Researcher: An exposed tyrosine on a strand stands out on this target, a phosphoesterase from an Erysipelotrichia bacterium. What are the two sequences?

Modeller: The target chain reads: MVNYTKIVVMSDSHGYSGNVYFVMDKEKDAHYMFHLGDVCDWPDIFDDLVIIKGNNDYFDLPDKIVTEIAGLRFFLIHSHRQSGFNLKNRLVDLAKENDCDIVLYGHTHMYNDEFVDGIRLLNPGSLYYNRDRSDIGYMIIEIFDDKKYTVTRKFL
The starting minibinder reads: ETLYELSILEKRRSGNRVTVYYRVRLVRDDGGRVPVDEEDDRATYDADVSDRTIMRLILRERRRRRRR

Structure prediction before any mutation:
Amino acid sequence: MVNYTKIVVMSDSHGYSGNVYFVMDKEKDAHYMFHLGDVCDWPDIFDDLVIIKGNNDYFDLPDKIVTEIAGLRFFLIHSHRQSGFNLKNRLVDLAKENDCDIVLYGHTHMYNDEFVDGIRLLNPGSLYYNRDRSDIGYMIIEIFDDKKYTVTRKFL
Amino acid sequence: ETLYELSILEKRRSGNRVTVYYRVRLVRDDGGRVPVDEEDDRATYDADVSDRTIMRLILRERRRRRRR
Repeated sequence: MVNYTKIVVMSDSHGYSGNVYFVMDKEKDAHYMFHLGDVCDWPDIFDDLVIIKGNNDYFDLPDKIVTEIAGLRFFLIHSHRQSGFNLKNRLVDLAKENDCDIVLYGHTHMYNDEFVDGIRLLNPGSLYYNRDRSDIGYMIIEIFDDKKYTVTRKFL
Repeated sequence: ETLYELSILEKRRSGNRVTVYYRVRLVRDDGGRVPVDEEDDRATYDADVSDRTIMRLILRERRRRRRR
């Protein structure tokens, strides 16, 4: 049997919780679902969603999560405290300090997928409004045997 | 600011139940290097409970304990 793990990554929905529900229903076969902060709604209305605390969230939520999924180590953060011209370098430093392969981050309202110093930096963009005017969307990470994986941007 | 590191160590199935053995490592950052708090524990769920629900429940329980 080929091993397969599907991860849904979304962020910055800013109270448009209908968009969060739409993604969760559309991708309900996913093994993991992450919201990277600024959900801006009561976290308990989202069953099965792991939520990072953003700068506009006032409930008790994790500020950062490190977890290993299918042999890949993920660092999850909103990134508002790292914001500025050094954002990417600060994210890489955090990943290295925590032995992570991949950083999942939000806050910027800008899709990003790039390698910096061997670390993959992934931002799904916003489920509310993207700064580059692109359609609102989210990200699918699919992990196969031998840590081979793909990253796909999806739009609502 | 708090970092949660979650590692799933083992899952053991018995009938329609699954016991998940896990490690949670907690790092608190209050402007200096704070002690790491690390605990190995286990929890049992119905076997049809999804991986994402298990992760959410473990992290939520650990946050609850921290508040006391």
That tyrosine is Tyr32 of the target. The binder's first strand, residues 1 to 7, pairs with target residues 63 to 67, while its helix lies across Tyr32, Phe34 and the acidic loops around Asp48 and Asp60. The structures and the effects on binding are all calculated; nothing here has been measured in a laboratory.

Researcher: Start on the binder's helix, with Arg52 to Glu. What happens?

Modeller: Predicted binding is much weaker, so the starting design remains the template. Arg52 hydrogen-bonds to the backbone of target Lys28 and Ala30 and lies against Tyr32, Met33 and Asp48. With Glu52 the model finds no placement it can trust. A likely reason is that the edit puts a negative charge near Asp48.

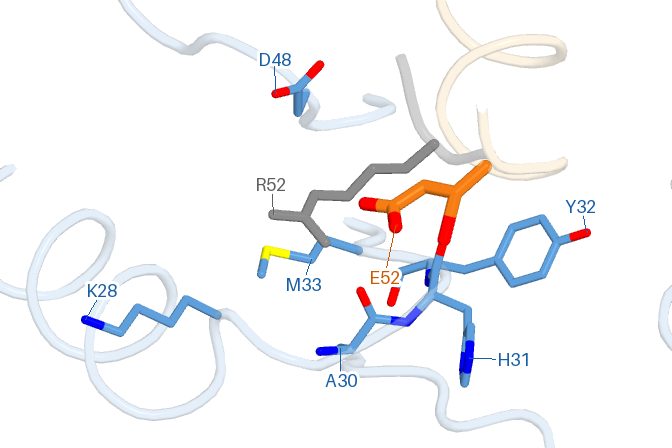
Arg52 to Glu, with the old side chain gray, the new one orange and target residues Lys28, Ala30, His31, Tyr32, Met33 and Asp48 blue. Throughout, dashed lines are the polar contacts of just the one model drawn; only those that persist from model to model count as bonds in the text.

Researcher: Further along the helix, what does Arg63 to Met do?

Modeller: The modelled interface improves greatly, and this mutant becomes the template. Arg63 rests on target Leu61 and Pro62; Met63 keeps both and adds Asp60. An uncharged, greasy side chain probably suits Leu61 and Pro62 better.

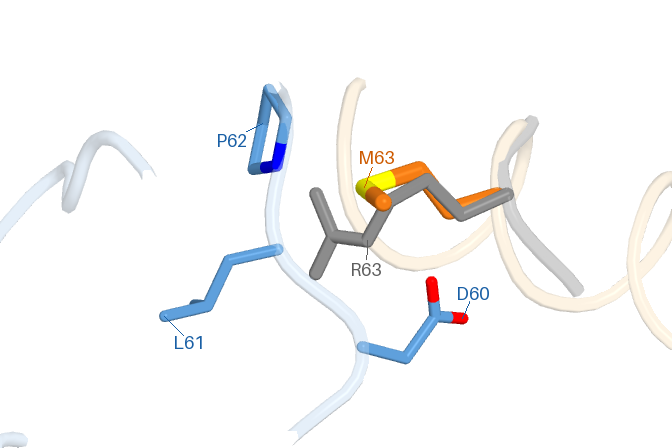
Arg63 to Met beside target residues Asp60, Leu61 and Pro62.

Researcher: Now two edits together: Arg52 to Gln and Met63 to Lys.

Modeller: Predicted binding is far weaker, and the template stays. Gln52 still touches Tyr32, Met33 and Asp48, but loses Arg52's hydrogen bonds to Lys28 and Ala30 and its salt bridge with Asp48. Lys63 keeps Asp60 but leaves Leu61 and Pro62. Both sites lose contacts, so the blame can't be divided.

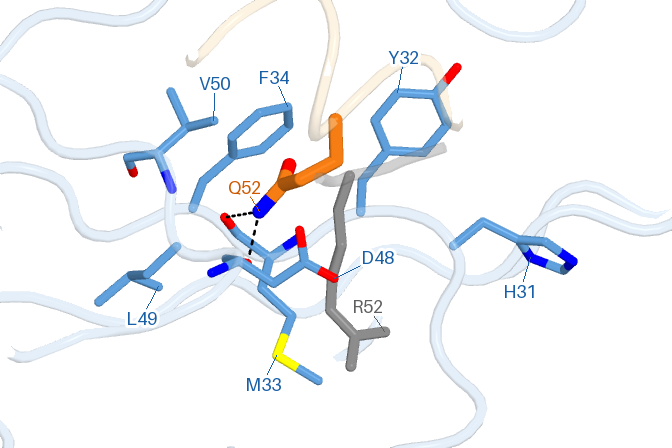
Arg52 to Gln near target residues His31, Tyr32, Met33, Phe34, Asp48, Leu49 and Val50.

Researcher: On the binder's edge strand, how does Thr2 to Asn fare?

Modeller: Predicted binding hardly moves, and the edit is not carried forward. Residue 2 holds target Asp63 and Lys64 through its backbone, and those bonds survive. That probably explains why the side chain matters little here.

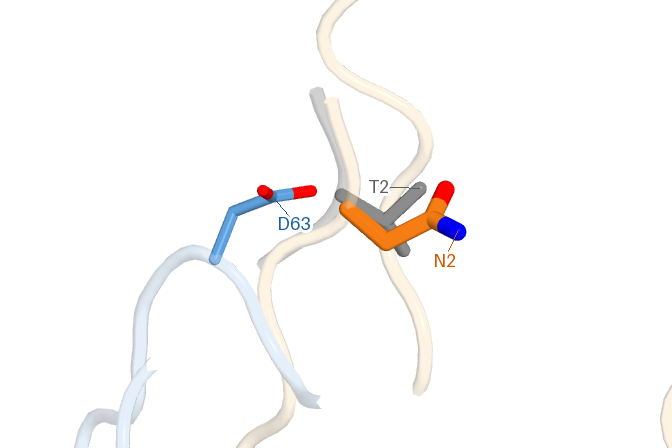
Thr2 to Asn beside target residue Asp63.

Researcher: And Glu5 to Gln, on the same strand?

Modeller: It is level with the template, which stays. Glu5 forms a salt bridge with target Arg73; Gln5 gives that up for a hydrogen bond to Asn98, and both lie against Val66. The new polar contact may offset the lost charge pair.

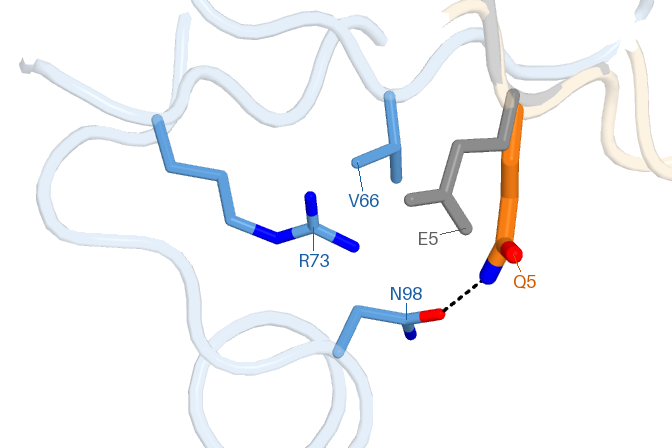
Glu5 to Gln among target residues Val66, Arg73 and Asn98.

Researcher: Back to position 52, with Arg52 to Lys.

Modeller: No real change in predicted binding, and the template keeps its Arg. Lys52 retains the hydrogen bonds to the backbone of Lys28 and Ala30 and the contacts with Tyr32, Met33 and Asp48, though the modelled salt bridge with Asp48 goes. Lys carries the same positive charge, which probably helps it stand in.

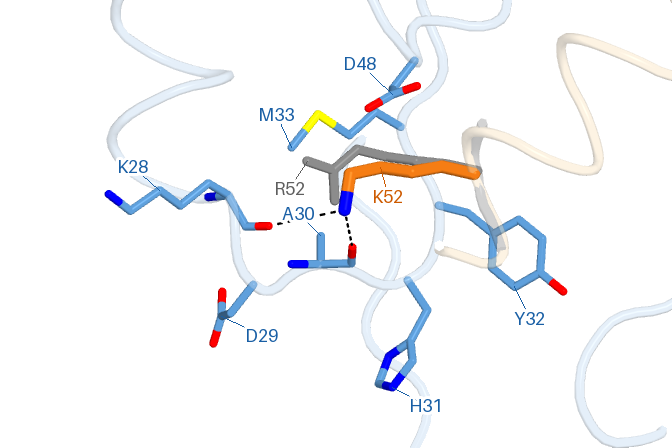
Arg52 to Lys near target residues Lys28, Asp29, Ala30, His31, Tyr32, Met33 and Asp48.

Researcher: What about Arg52 to Leu, paired with Arg60 to Lys?

Modeller: This mutant roughly ties with the template, which is retained. Leu52 loses the hydrogen bonds and the salt bridge, but still covers Tyr32, Met33 and Asp48 and gains Val50. Lys60 keeps Arg60's salt bridge with target Asp44. Greasy contact may make up for the lost polar bonds, though the paired edit clouds that reading.

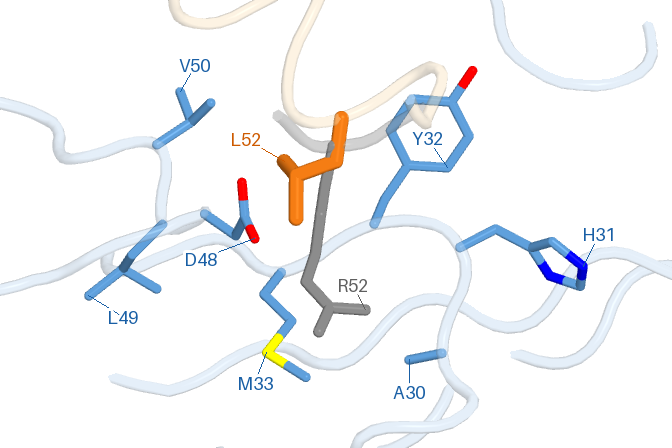
Arg52 to Leu near target residues Ala30, His31, Tyr32, Met33, Asp48, Leu49 and Val50.

Researcher: Next pair on the helix: Met55 to Ser and Arg67 to Val.

Modeller: The modelled interface deteriorates badly, and neither edit is kept. Met55 sits against target Tyr32, Phe34, Val50 and Thr67, while Arg67 pairs with Asp60. The mutant has no dependable pose. Ser is too small and polar to replace Met's greasy contact, and Val cannot pair with an acid, but the two effects are not separated.

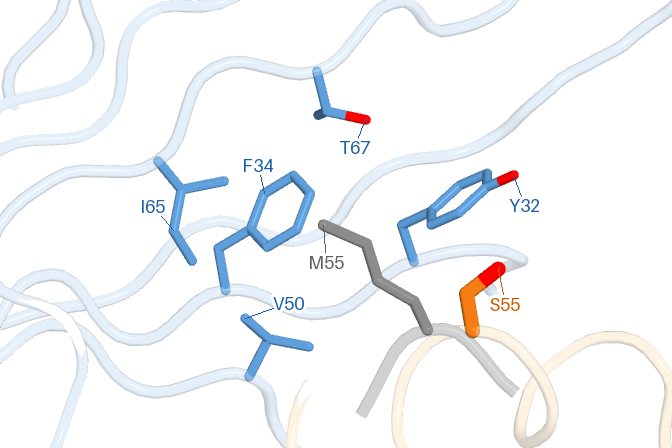
Met55 to Ser, laid onto the earlier design's pose, with target residues Tyr32, Phe34, Val50, Ile65 and Thr67.

Researcher: At the very start of the strand, Glu1 to Lys?

Modeller: Predicted binding falls sharply, and Glu1 remains. It forms salt bridges with target Lys64 and Arg81, despite sitting close to acidic Asp63. For Lys1 the model offers no reliable pose. Placing a positive charge beside two others is the likely problem.

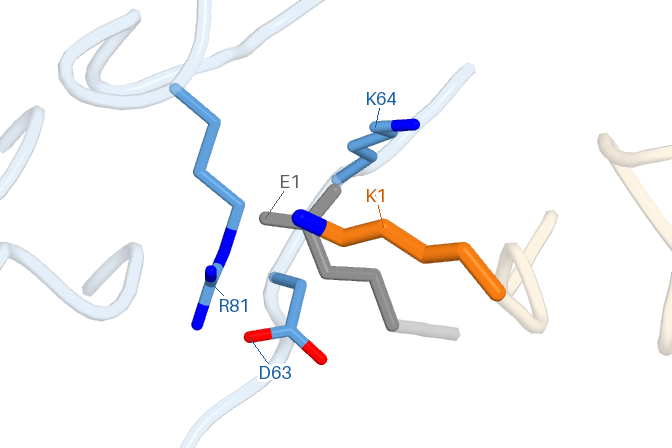
Glu1 to Lys, laid onto the earlier design's pose, with target residues Asp63, Lys64 and Arg81.

Researcher: Try Tyr4 to Met together with Glu5 to Gln.

Modeller: Predicted binding is about the same, and the template stands. Met4 keeps Tyr4's contact with target Pro62 and the backbone pairing with Lys64 and Val66. Gln5 again exchanges Arg73 for Asn98. An aromatic ring seems dispensable against Pro62, at least alongside Gln5.

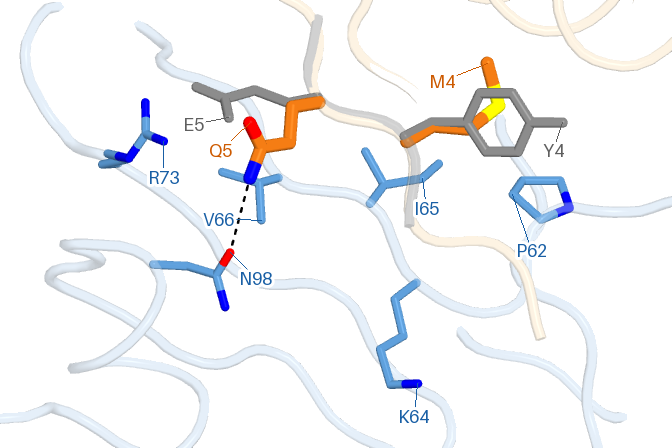
Tyr4 to Met and Glu5 to Gln among target residues Pro62, Lys64, Ile65, Val66, Arg73 and Asn98.

Researcher: Position 52 again, this time Arg52 to His.

Modeller: It is much worse by prediction, so Arg52 stays. His52 touches Tyr32, Met33, Asp48 and Leu49, but loses the hydrogen bonds to Lys28 and Ala30 and the salt bridge with Asp48. Those losses can't be the whole story, because the Leu52 mutant shares them and holds level.

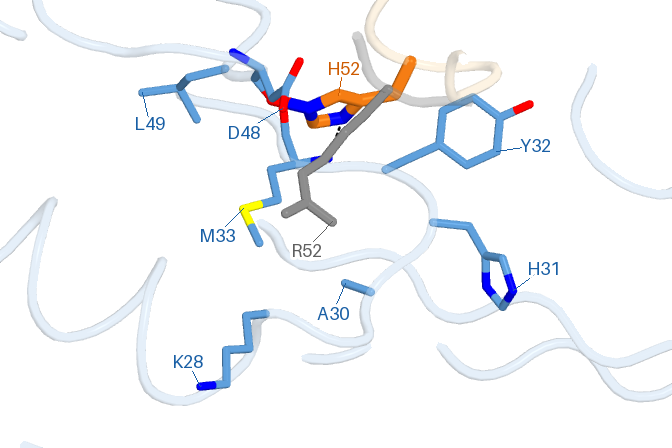
Arg52 to His near target residues Lys28, Ala30, His31, Tyr32, Met33, Asp48 and Leu49.

Researcher: Arg56 to Tyr with Leu59 to Pro, both on the helix?

Modeller: The modelled interface suffers a large loss, and the template is unchanged. Arg56 hydrogen-bonds to the backbone of target Pro43, Phe46, Asp47 and Leu49 and salt-bridges Asp44; Tyr56 keeps only a contact with Asp48. Leu59 merely grazes Val50 and Ile65, and Pro59 has no lasting contact. Losing Arg's charge probably hurts, but proline can also disturb a helix, so the cause stays open.

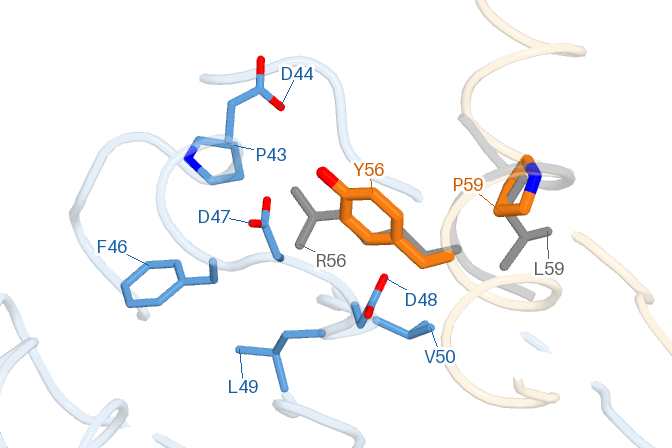
Arg56 to Tyr and Leu59 to Pro near target residues Pro43, Asp44, Phe46, Asp47, Asp48, Leu49 and Val50.

Researcher: What does Asp51 to Asn do, one position before Arg52?

Modeller: Predicted binding is stronger, and this mutant is the new template. Asp51 only rests against target Tyr32; Asn51 also hydrogen-bonds to it. On the strand, Thr2's side chain gains hydrogen bonds to Asp63. The added bond to Tyr32 plausibly contributes.

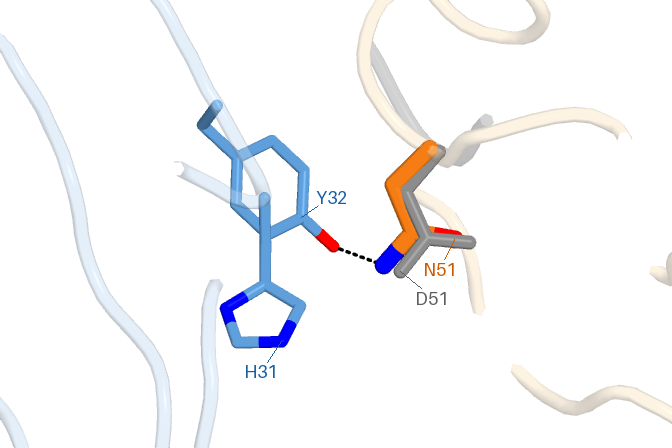
Asp51 to Asn beside target residues His31 and Tyr32.

Researcher: Another helix pair: Arg60 to His and Glu61 to Asp.

Modeller: The modelled interface improves again, and both edits enter the template. The contacts don't say why: residues 60 and 61 have no steady contact beforehand, and afterwards His60 only brushes target Asp44. Neither edit can be credited alone.

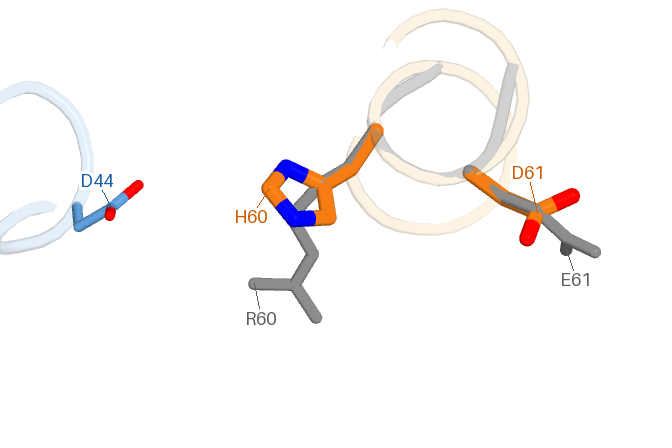
Arg60 to His and Glu61 to Asp near target residue Asp44.

Researcher: Now Asn51 to Pro.

Modeller: Predicted binding is weaker, and Asn51 stays. Pro51 still lies against Tyr32 and also meets His31, but it cannot make Asn's side-chain hydrogen bond to Tyr32. Thr2's side-chain bonds to Asp63 vanish too. Losing polar contact is the likely cost.

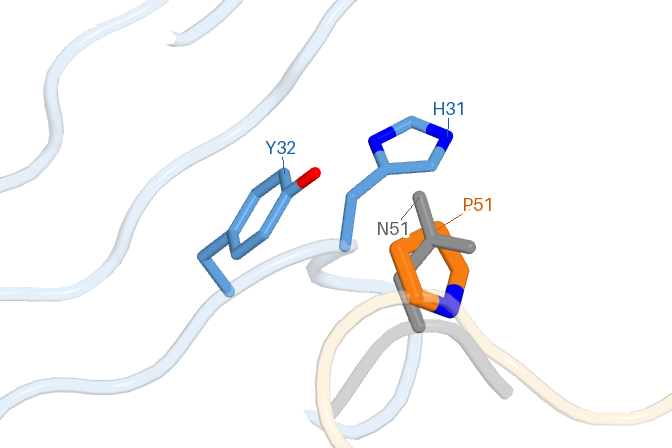
Asn51 to Pro beside target residues His31 and Tyr32.

Researcher: On the strand, Glu1 to Gln with Ser7 to Leu?

Modeller: It is far weaker by prediction, and the template holds. Gln1 still touches target Asp63 and Arg81 and hydrogen-bonds to Lys64, but both salt bridges are gone. Leu7 replaces Ser7's hydrogen bond to the backbone of Glu68 with slight contact. Losing Glu1's charge probably matters, though Leu7 may share the blame.

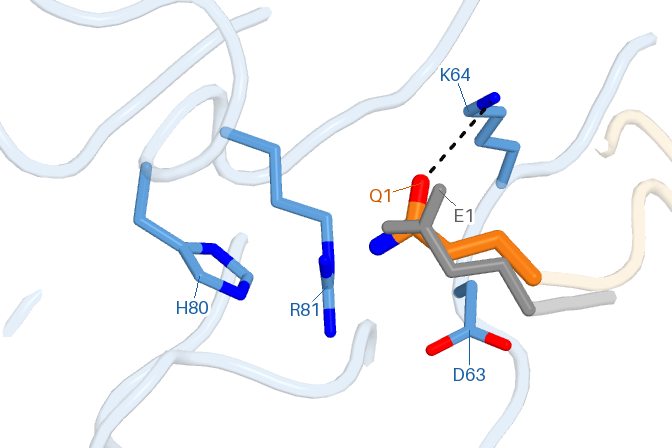
Glu1 to Gln among target residues Asp63, Lys64, His80 and Arg81.

Researcher: And Arg52 to Lys, now in the current template?

Modeller: Predicted binding is weaker here, so Arg52 remains. Lys52 keeps the backbone bonds but not the salt bridge with Asp48, and Thr2's side-chain bonds to Asp63 disappear. The same salt bridge goes in the earlier Lys52 mutant at no clear cost, so its loss alone doesn't explain the drop.

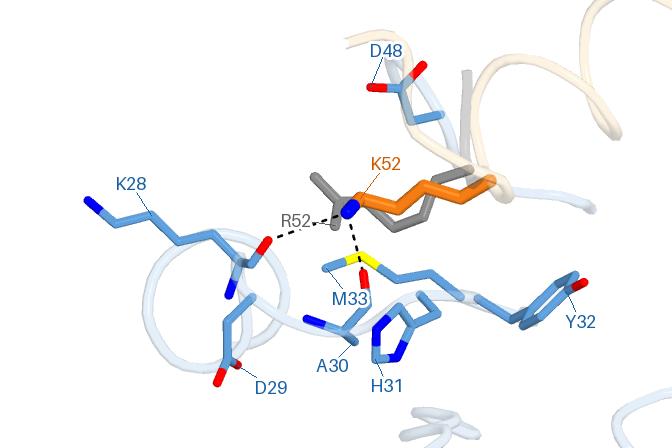
Arg52 to Lys in the later template, with target residues Lys28, Asp29, Ala30, His31, Tyr32, Met33 and Asp48.

Researcher: Leu3 to Glu together with Asn51 to Pro?

Modeller: The modelled interface is far worse, and the template survives. Leu3 sits on target Lys64 and Ile65. Glu3 instead salt-bridges Lys64 and Arg81, close to acidic Asp63, while Glu1 loses its own bridge to Lys64. The new charge seems to compete with Glu1, and Pro51 again lacks the bond to Tyr32.

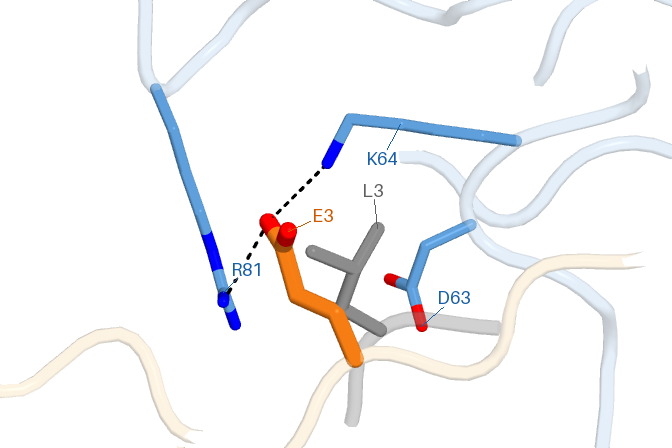
Leu3 to Glu, with the old binder laid onto the new pose, near target residues Asp63, Lys64 and Arg81.

Researcher: Which design stands as the overall best?

Modeller: It is the template carrying Met63, Asn51, His60 and Asp61, with much stronger predicted binding than the start: ETLYELSILEKRRSGNRVTVYYRVRLVRDDGGRVPVDEEDDRATYDADVSNRTIMRLILHDRMRRRRR

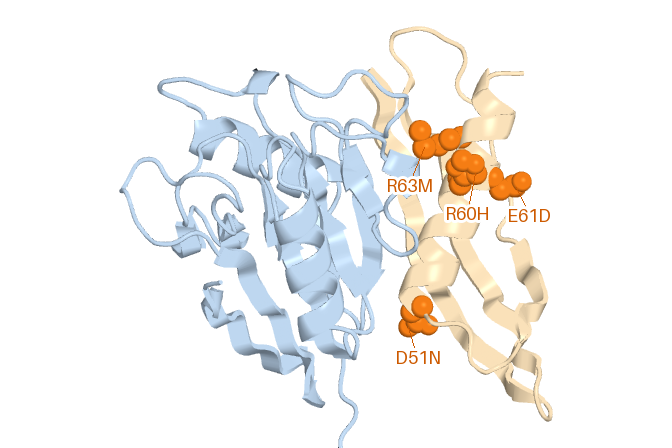
The whole final complex, target pale blue and binder pale orange, with side chains that differ from the start as orange spheres.

Researcher: So what does this target want from a binder?

Modeller: The predictions favor an acid at position 1, facing target Lys64 and Arg81; Lys there is strongly disfavored, and Gln fails alongside Leu7. Positions 2, 4 and 5 look tolerant, since backbone pairing carries much of the strand, though Met4 is tried only with Gln5. Leu3 is best left greasy, with the caution that Glu3 is tried only beside Pro51.

On the helix, Asn51 is preferred over Asp or Pro for Tyr32. Arg52 is the safest choice: Lys ranges from equal to weaker, Leu holds level beside Lys60, and Glu and His are to be avoided. Met63 suits Leu61 and Pro62 better than Arg. Keeping Met55 against Tyr32 and Phe34, and Arg56 near Asp44, also looks wise, although both are tested only in paired edits. The benefit of His60 with Asp61 remains unexplained.